Interviewer: What is the target?

Designer: It is a HIT domain-containing protein, possibly just one domain of it. The site combines a helical face near its C-terminus, the end of another helix and several loops. All the structures and binding effects here come from a prediction model, not laboratory tests.

Interviewer: The target sequence is: MATPPSGLYARAMNDPAPETPARETGFALDPRLDGDTVPVGDLALSSVLLMNDARHPWLILVPRRAGMVEIADLSEADAAALMAEIRIASRVLLEVAKPDKINVGTLGNMVAQLHVHVIARFASDPAWPGPVWGQGTRIPYPPHAAQALLERLRTAFAAA

The starting 66-residue minibinder is: DDDDDEEGDYYLLIFEKNKKTGEPDPNAGAPFLYAKTKKELDKILRELEEKSNKDPDKDYEVYLLQ

Backbone model:
């Protein structure tokens, strides 16, 4: 009995030009966002990043559209897609981290590229009840902890 | 013993794994826990150890950060 490699065979026969995640011509992730995060994966519109700060479970969504700095720059269709993806990321964090609250925000004063923070918050976390910005000092994930968290996040996103 | 009341922001990341295989369970949650004192931290760690000891299938990989 033949045992074709299903993944390899399927990719060779059905390897069209990338369709998802779509990337608008000229889009590039801001180097500061790239440097401060670990990639989780891509949704239809947004790249999903994990902030490298182990104090809070913290996702960042970056719409893959060139030149976007404000929510108002998005087309109506993309704005609706972004909101749907914020809801997905929120549900993923609720499932994985089981927080007391989700905080959602976009702050562009340091990094102008449009990006949306989706952050799990706990009544016990040291920044509570304030926002996480301006509180304490970042604690990078140990590499094995980052990978373990990424596995849970990716599994939850796949099921979403 | 003299450190039991030491204040601090202790961050705990906890990942469940299968005790028999040693493999992580990507479908399990990844709770973030916080302690403000060493006494609270020690209580959390003891409770995790007790849970593992009582469950033939579950163990925990714990990352303690400060």
């Amino acid at each position: 009995m033949a045992t074709p490699p299903s993944g390899l065979y399927a990719r060779a026969m059905n390897d069209p030009a990338p369709e998802t995640p779509a990337r608008e011509t000229g889009f590039a992730l801001d180097p500061r966002l790239d440097g401060d995060t670990v990639p989780v994966g891509d949704l239809a519109l947004s790249s999903v990043l994990l902030m490298n700060d182990a104090r809070h479970p913290w996702l960042i969504l970056v719409p893959r559209r060139a030149g976007m700095v404000e929510i108002a720059d998005l087309s109506e269709a993309d704005a609706a897609a972004l909101m749907a993806e914020i809801r997905i990321a929120s549900r993923v964090l609720l499932e994985v981290a089981k927080p007391d609250k989700i905080n959602v925000g976009t702050l562009g004063n340091m990094v102008a590229q449009l990006h949306v923070h989706v952050i799990a918050r706990f009544a016990s976390d040291p920044a509570w009840p304030g926002p996480v910005w301006g509180q304490g000092t970042r604690i990078p994930y140990p590499p094995h902890a980052a990978q373990a968290l990424l596995e849970r996040l990716r599994t939850a996103f796949a099921a979403a | 013993d003299d450190d039991d009341d030491e204040e601090g922001d202790y961050y705990l990341l906890i990942f469940e794994k299968n005790k028999k295989t040693g493999e992580p369970d990507p479908n399990a949650g990844a709770p973030f826990l916080y302690a403000k004192t060493k006494k609270e931290l020690d209580k959390i760690l003891r409770e995790l150890e007790e849970k593992s000891n009582k469950d033939p299938d579950k163990d925990y990989e714990v990352y303690l950060l400060q």

How do they meet?

Designer: The binder presents three strands and a loop. Its Y11, F32 and Y34 cover target loops around R55, P57, F122 and P126, while its F15 and Y63 lie against the helix running through target A145.

Interviewer: Binder F15, on the first strand, rests against target A145, A148, L149 and R152. What happens to predicted affinity with F15W?

Designer: It falls sharply, and the model cannot place the binder reliably. Tryptophan's larger ring may not fit against this helix.

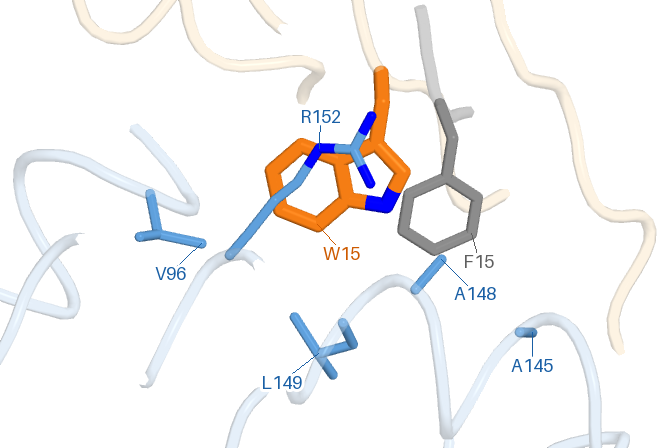
F15W near target A145, A148, L149 and R152, with the old side chain gray, the new one orange and target residues blue. In every panel, a dashed line is a polar contact in that particular model; the text goes by what most predictions agree on, which may be fewer bonds.

Interviewer: Binder P24, in the loop, grazes target E151 and R152. How would you rate P24I?

Designer: Harmful, by the prediction. I24 only brushes target A148, and binder L13 loses target A54. Proline may help by holding the loop's shape.

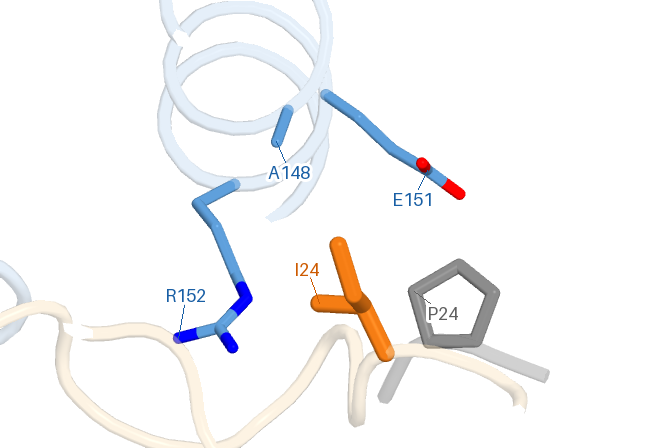
P24I beside target A148, E151 and R152.

Interviewer: Binder L65, on the third strand, sits against target I139 and P142. Is L65I a gain or a loss?

Designer: A large predicted loss, with no dependable placement. The side chains are equally large and greasy, so shape probably matters: isoleucine branches closer to the backbone.

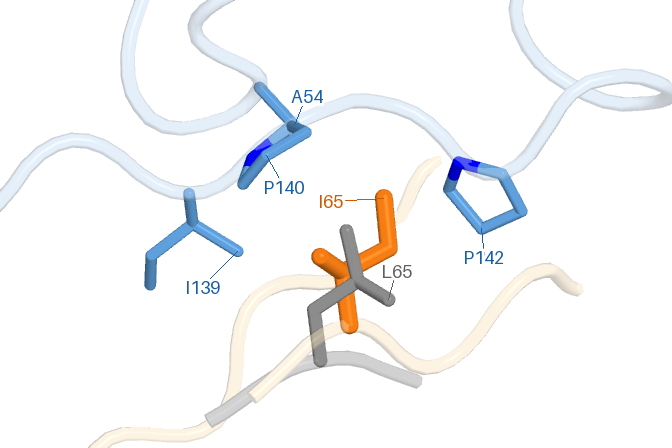
L65I with target A54, I139 and P142.

Interviewer: Binder N27, in the loop, just reaches target T155. I'm curious whether N27K holds the target more firmly than the parent sequence, the best design so far.

Designer: No, about as firmly in the model, so the parent stays. K27 also just reaches T155, and this fringe position seems to tolerate a charge.

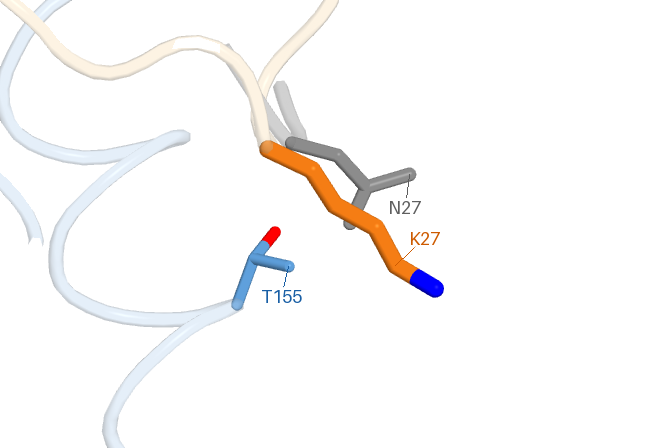
N27K beside target T155.

Interviewer: Next is F32H+K36L+L65T. Binder F32, on the second strand, contacts target H56, P57, F122, Y141 and L149. Binder K36 skims S124 and P126, and L65 meets I139 and P142. What happens to affinity?

Designer: Predicted affinity drops steeply, and the complex becomes uncertain. Making two hydrophobic contact residues more polar is a plausible cause, but this round cannot separate the mutations.

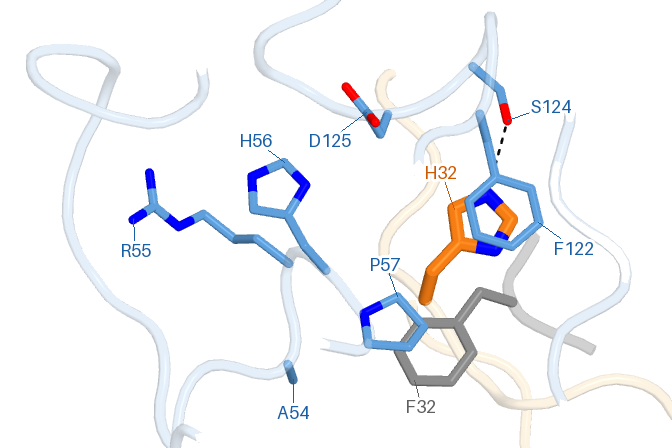
F32H with target H56, P57 and F122.

Interviewer: Rate L13I+N27K+G29P. Binder L13, on the first strand, touches target A54 and Y141. In the loop, N27 grazes T155, and G29 grazes V96 and R152.

Designer: Beneficial in the prediction, and this becomes the parent sequence. I13 keeps Y141 but leaves A54, K27 still grazes T155, and P29 settles against target K98. Binder F32 loses L149. Proline may stiffen the loop usefully. N27K alone changed little, but the credit cannot be divided here.

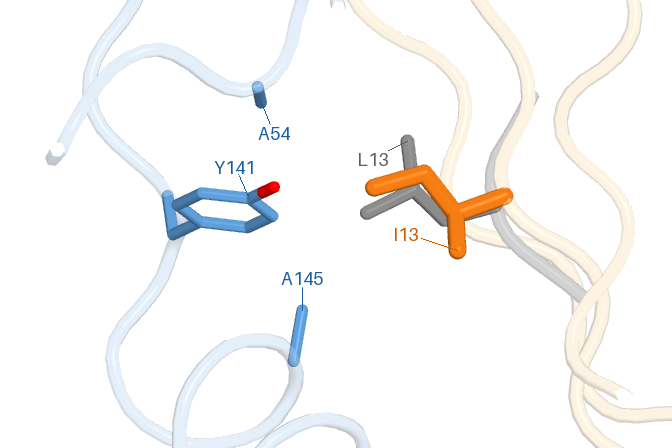
L13I near target A54, Y141 and A145.

Interviewer: Binder F15 lies along the target helix, and Y63, on the third strand, covers target P142, H144 and A145. Is F15Y+Y63L a gain or a loss?

Designer: A heavy computed loss, without a trustworthy arrangement. The added hydroxyl at 15 may be unwelcome on a largely nonpolar patch, and leucine at 63 offers less surface. Either could contribute.

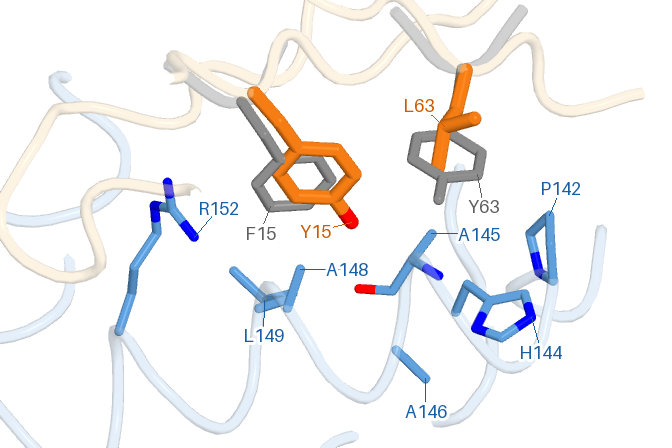
F15Y+Y63L laid onto the earlier design's pose, near target P142, A145 and L149.

Interviewer: Binder Y34, on the second strand, hydrogen-bonds to the backbone of target R55 and lies against F122, S124, D125 and P126. Does Y34P bind more firmly than the parent sequence?

Designer: No, far less firmly by prediction, and no convincing complex emerges. Proline removes both ring and hydroxyl, and may also distort the strand.

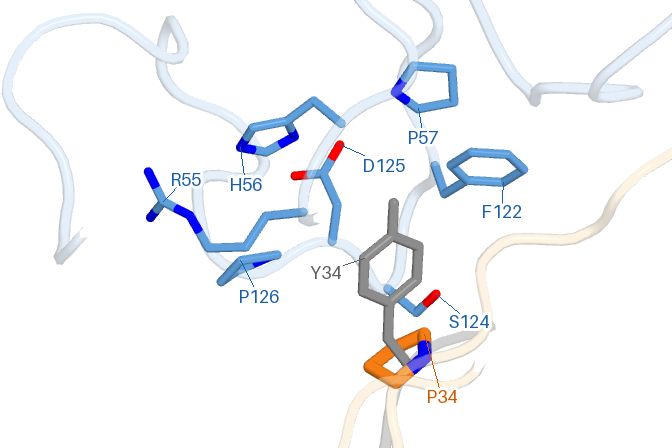
Y34P among target R55, F122, D125 and P126.

Interviewer: Binder P26, in the loop, lightly touches target E151, R152 and T155, while Y63 covers P142, H144 and A145. What does P26T+Y63L do to affinity?

Designer: Modelled affinity falls. T26 loses T155 and L63 loses H144. Binder F32 gains A54 and L149, but D9 leaves target P126, F15 leaves L149, and Y34 loses its hydrogen bond. A smaller side chain at 63 or a looser loop could be shifting the interface. Since a complex still forms in the model with Y63L, F15Y looks the likelier cause of the earlier collapse.

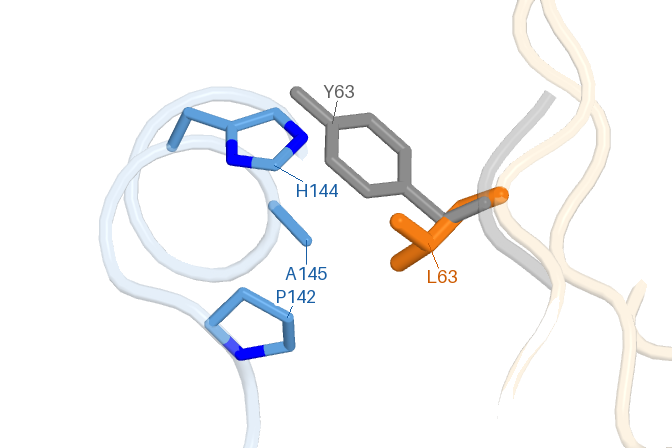
Y63L against target P142, H144 and A145.

Interviewer: How do you rate Y34V, replacing the binder tyrosine that bonds to target R55 and contacts F122 and P126?

Designer: Very harmful, the model suggests, and the binder's position is unresolved. Valine suits strands, so the missing reach, ring and hydroxyl probably explain more than backbone distortion does.

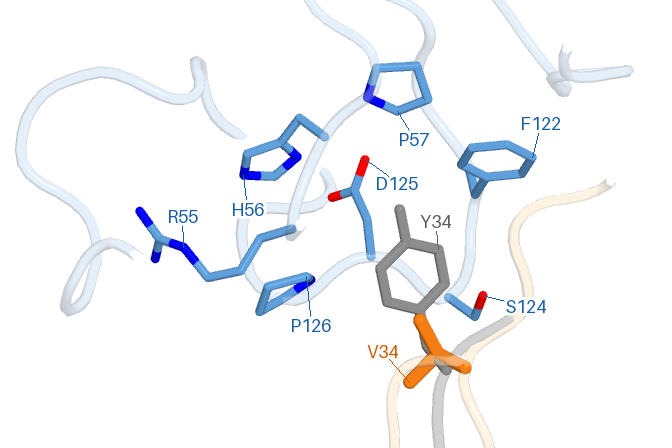
Y34V near target R55, F122 and P126.

Interviewer: Would F15R+P24M+P26K be a gain or a loss? Binder F15 contacts target A145, A148, L149 and R152, and both prolines skirt E151 and R152.

Designer: A large predicted loss, with no reliable docking. Arginine brings charge to a mostly hydrophobic patch beside the positive R152, and the loop loses two rigid residues. Any of these could hurt.

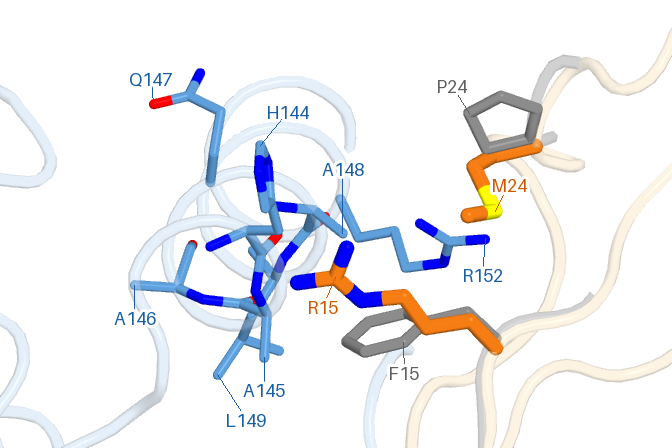
F15R+P24M laid onto the earlier design's pose, near target A148, L149 and R152.

Interviewer: Now F15V+P24K+A30W. Binder F15 sits on the target helix, P24 grazes it, and A30, in the loop, makes a backbone-to-backbone hydrogen bond with target V96. Is the target held more firmly?

Designer: No, much less firmly in the calculation, which settles on no clear complex. Valine may underfill the space at 15 and tryptophan may crowd 30, though neither is isolated.

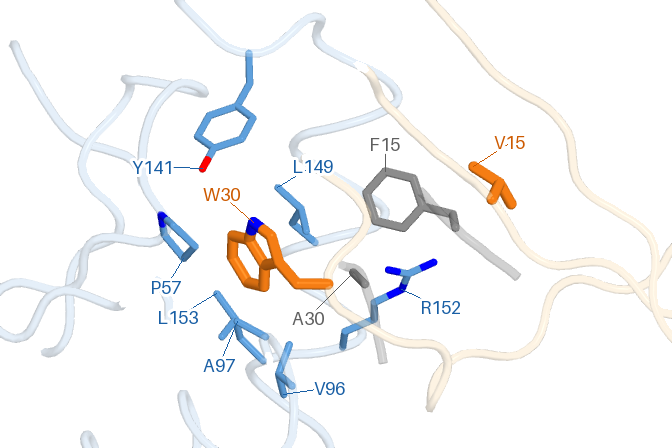
A30W+F15V with target V96, L149 and R152.

Interviewer: Binder A30 pairs with the backbone of target V96, and Y34 bonds to that of R55. What happens to affinity with A30D+Y34R?

Designer: It is predicted to plunge, and the placement is again doubtful. Losing Y34 could suffice, given its earlier replacements, so this says little about aspartate at 30.

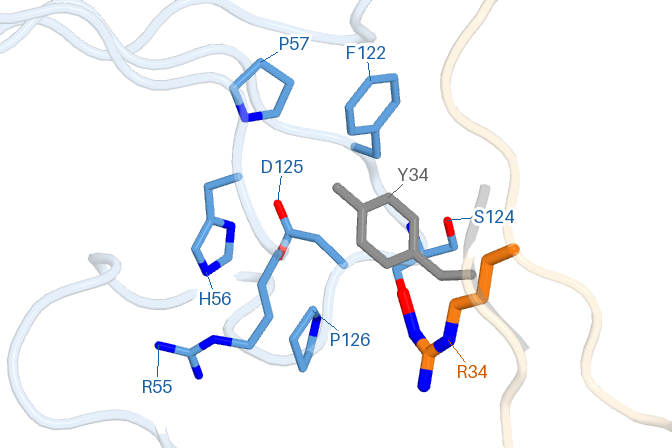
Y34R beside target R55, F122 and D125.

Interviewer: Rate A30V+P31L. Binder A30 has that backbone bond to target V96, and P31, on the second strand, grazes A97.

Designer: Beneficial, as computed, and both mutations enter the parent sequence. V30 keeps the bond and nestles against target V96 and R152, while L31 has no lasting target contact. Binder P26 gains a backbone hydrogen bond to R152, and L65 reaches A54. Meanwhile D9 loses P126, F15 loses R152, and Y34 loses its hydrogen bond. Valine plausibly fills spare room, but removing proline from the strand could also help.

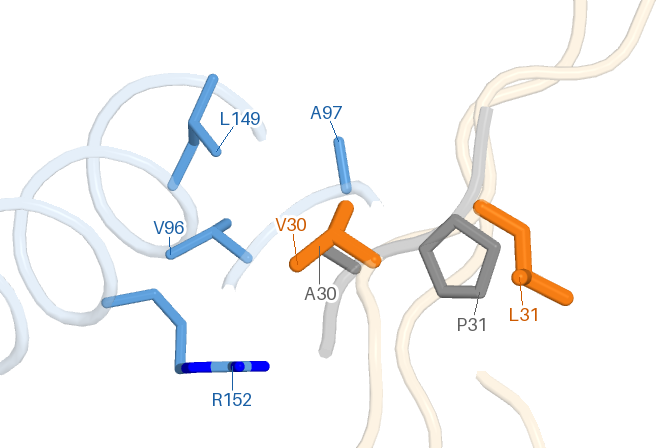
A30V+P31L near target V96, A97 and R152.

Interviewer: Binder P29 leans on target K98, and F32 on H56, P57, F122 and Y141. Is P29G+F32L a gain or a loss?

Designer: A severe predicted loss, with no credible bound position. Glycine was compatible with the starting complex, so I suspect the lost aromatic ring more, though the loop may also slacken.

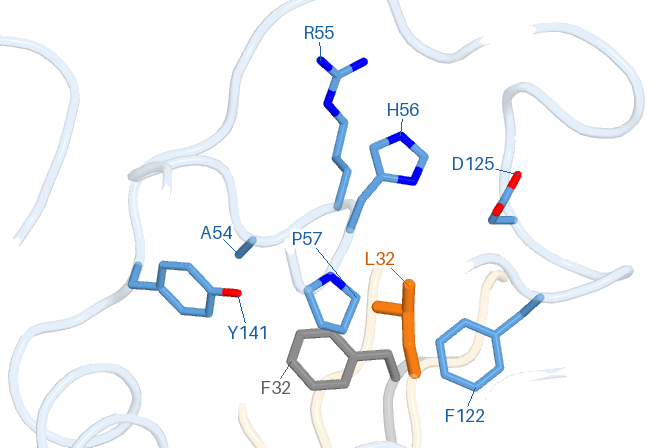
F32L among target H56, P57, F122 and Y141.

Interviewer: I'm curious about F32H alone, at that same cluster of target rings. Does it bind more firmly than the parent sequence?

Designer: No, far less firmly in the model, and the binder finds no dependable seat. Histidine is flat too, but smaller and more polar, so this spot appears to need a large nonpolar ring.

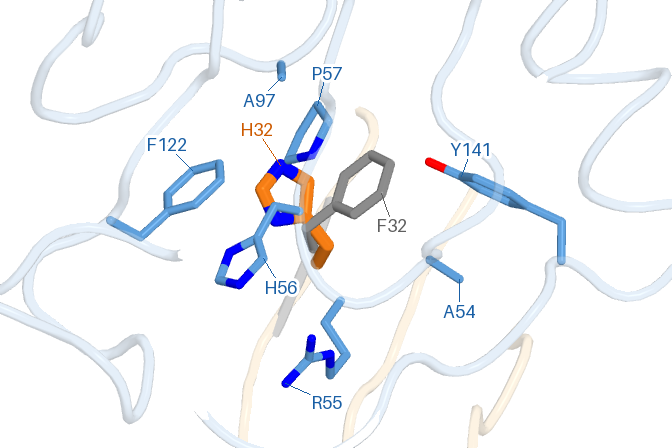
F32H laid onto the earlier design's pose, near target P57, F122 and Y141.

Interviewer: Binder Y11, on the first strand, contacts target R55, P126 and I139, and F32 sits among H56, P57, F122 and Y141. What does Y11W+F32I do to affinity?

Designer: Predicted affinity falls a long way. W11 keeps tyrosine's partners and adds D125, while I32 retains only P57 and F122. Every variant lacking F32 has fared badly, making that mutation the stronger suspect, but W11 is not cleared.

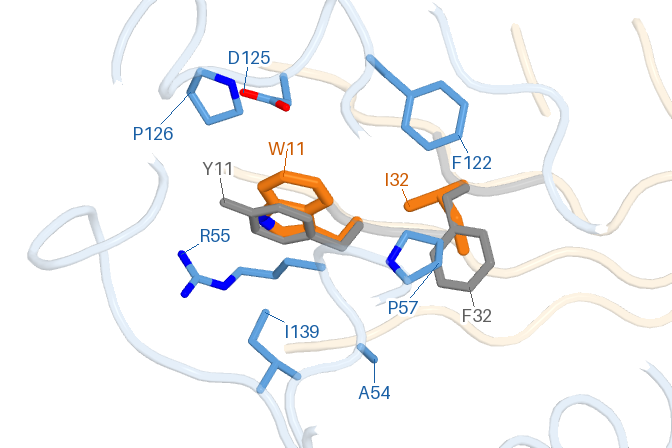
F32I+Y11W with target P57, F122, D125 and P126.

Interviewer: Binder L41 lies in a helix and makes no consistent target contact. How would you rate L41A?

Designer: Beneficial by prediction, so it joins the parent sequence. A41 also stays off the target. Binder D9 regains P126, Y34 regains its bond to R55, and K27 gains a backbone hydrogen bond to R152. Binder F32 loses H56 and Y141, and L65 loses A54. A shift in the binder's own packing might be responsible, but the contacts don't establish why it helps.

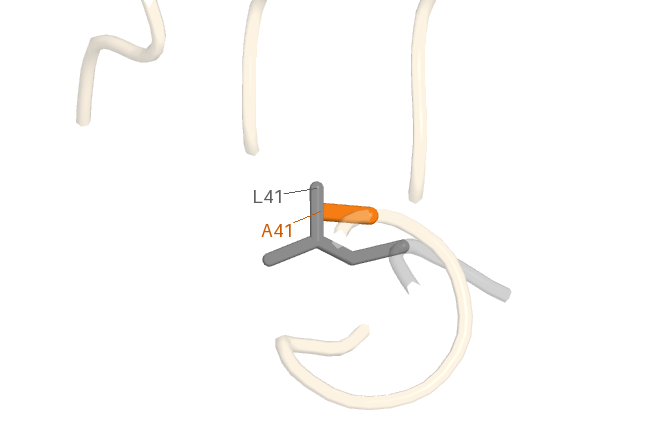
L41A, with no target residue close enough to be drawn.

Interviewer: Which design is best overall?

Designer: The one carrying L13I+N27K+G29P+A30V+P31L+L41A, which is predicted to bind far better than the start, with a confidently modelled interface. Its sequence is: DDDDDEEGDYYLIIFEKNKKTGEPDPKAPVLFLYAKTKKEADKILRELEEKSNKDPDKDYEVYLLQ

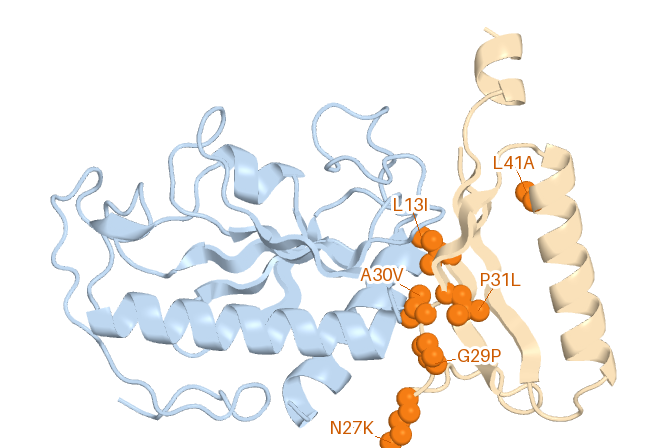
The whole final complex, with the target pale blue, the binder pale orange and side chains that differ from the start as orange spheres.

Interviewer: What does this target want from a binder?

Designer: The predictions favor keeping a closely fitted, largely aromatic face. That means phenylalanine at binder 15 against target A145, A148 and L149, phenylalanine at 32 against P57 and F122, and tyrosine at 34, reaching P126 and bonding to the backbone of R55. Leucine at 65 suits I139 and P142. Tyrosines at 11 and 63 and isoleucine at 13 complete the face, though none was changed alone.

In the binder's loop, they favor prolines at 24 and, less certainly, 26 and 29. A modest hydrophobic side chain at 30 sits well against target V96, L149 and R152, while the loop's backbone hydrogen-bonds to V96 and R152.

They argue against enlarging F15, making F32 polar, shortening Y34 or moving the branch of L65. Even conservative swaps at these anchors can cost much of the predicted binding, and the designs that improve leave all of them in place.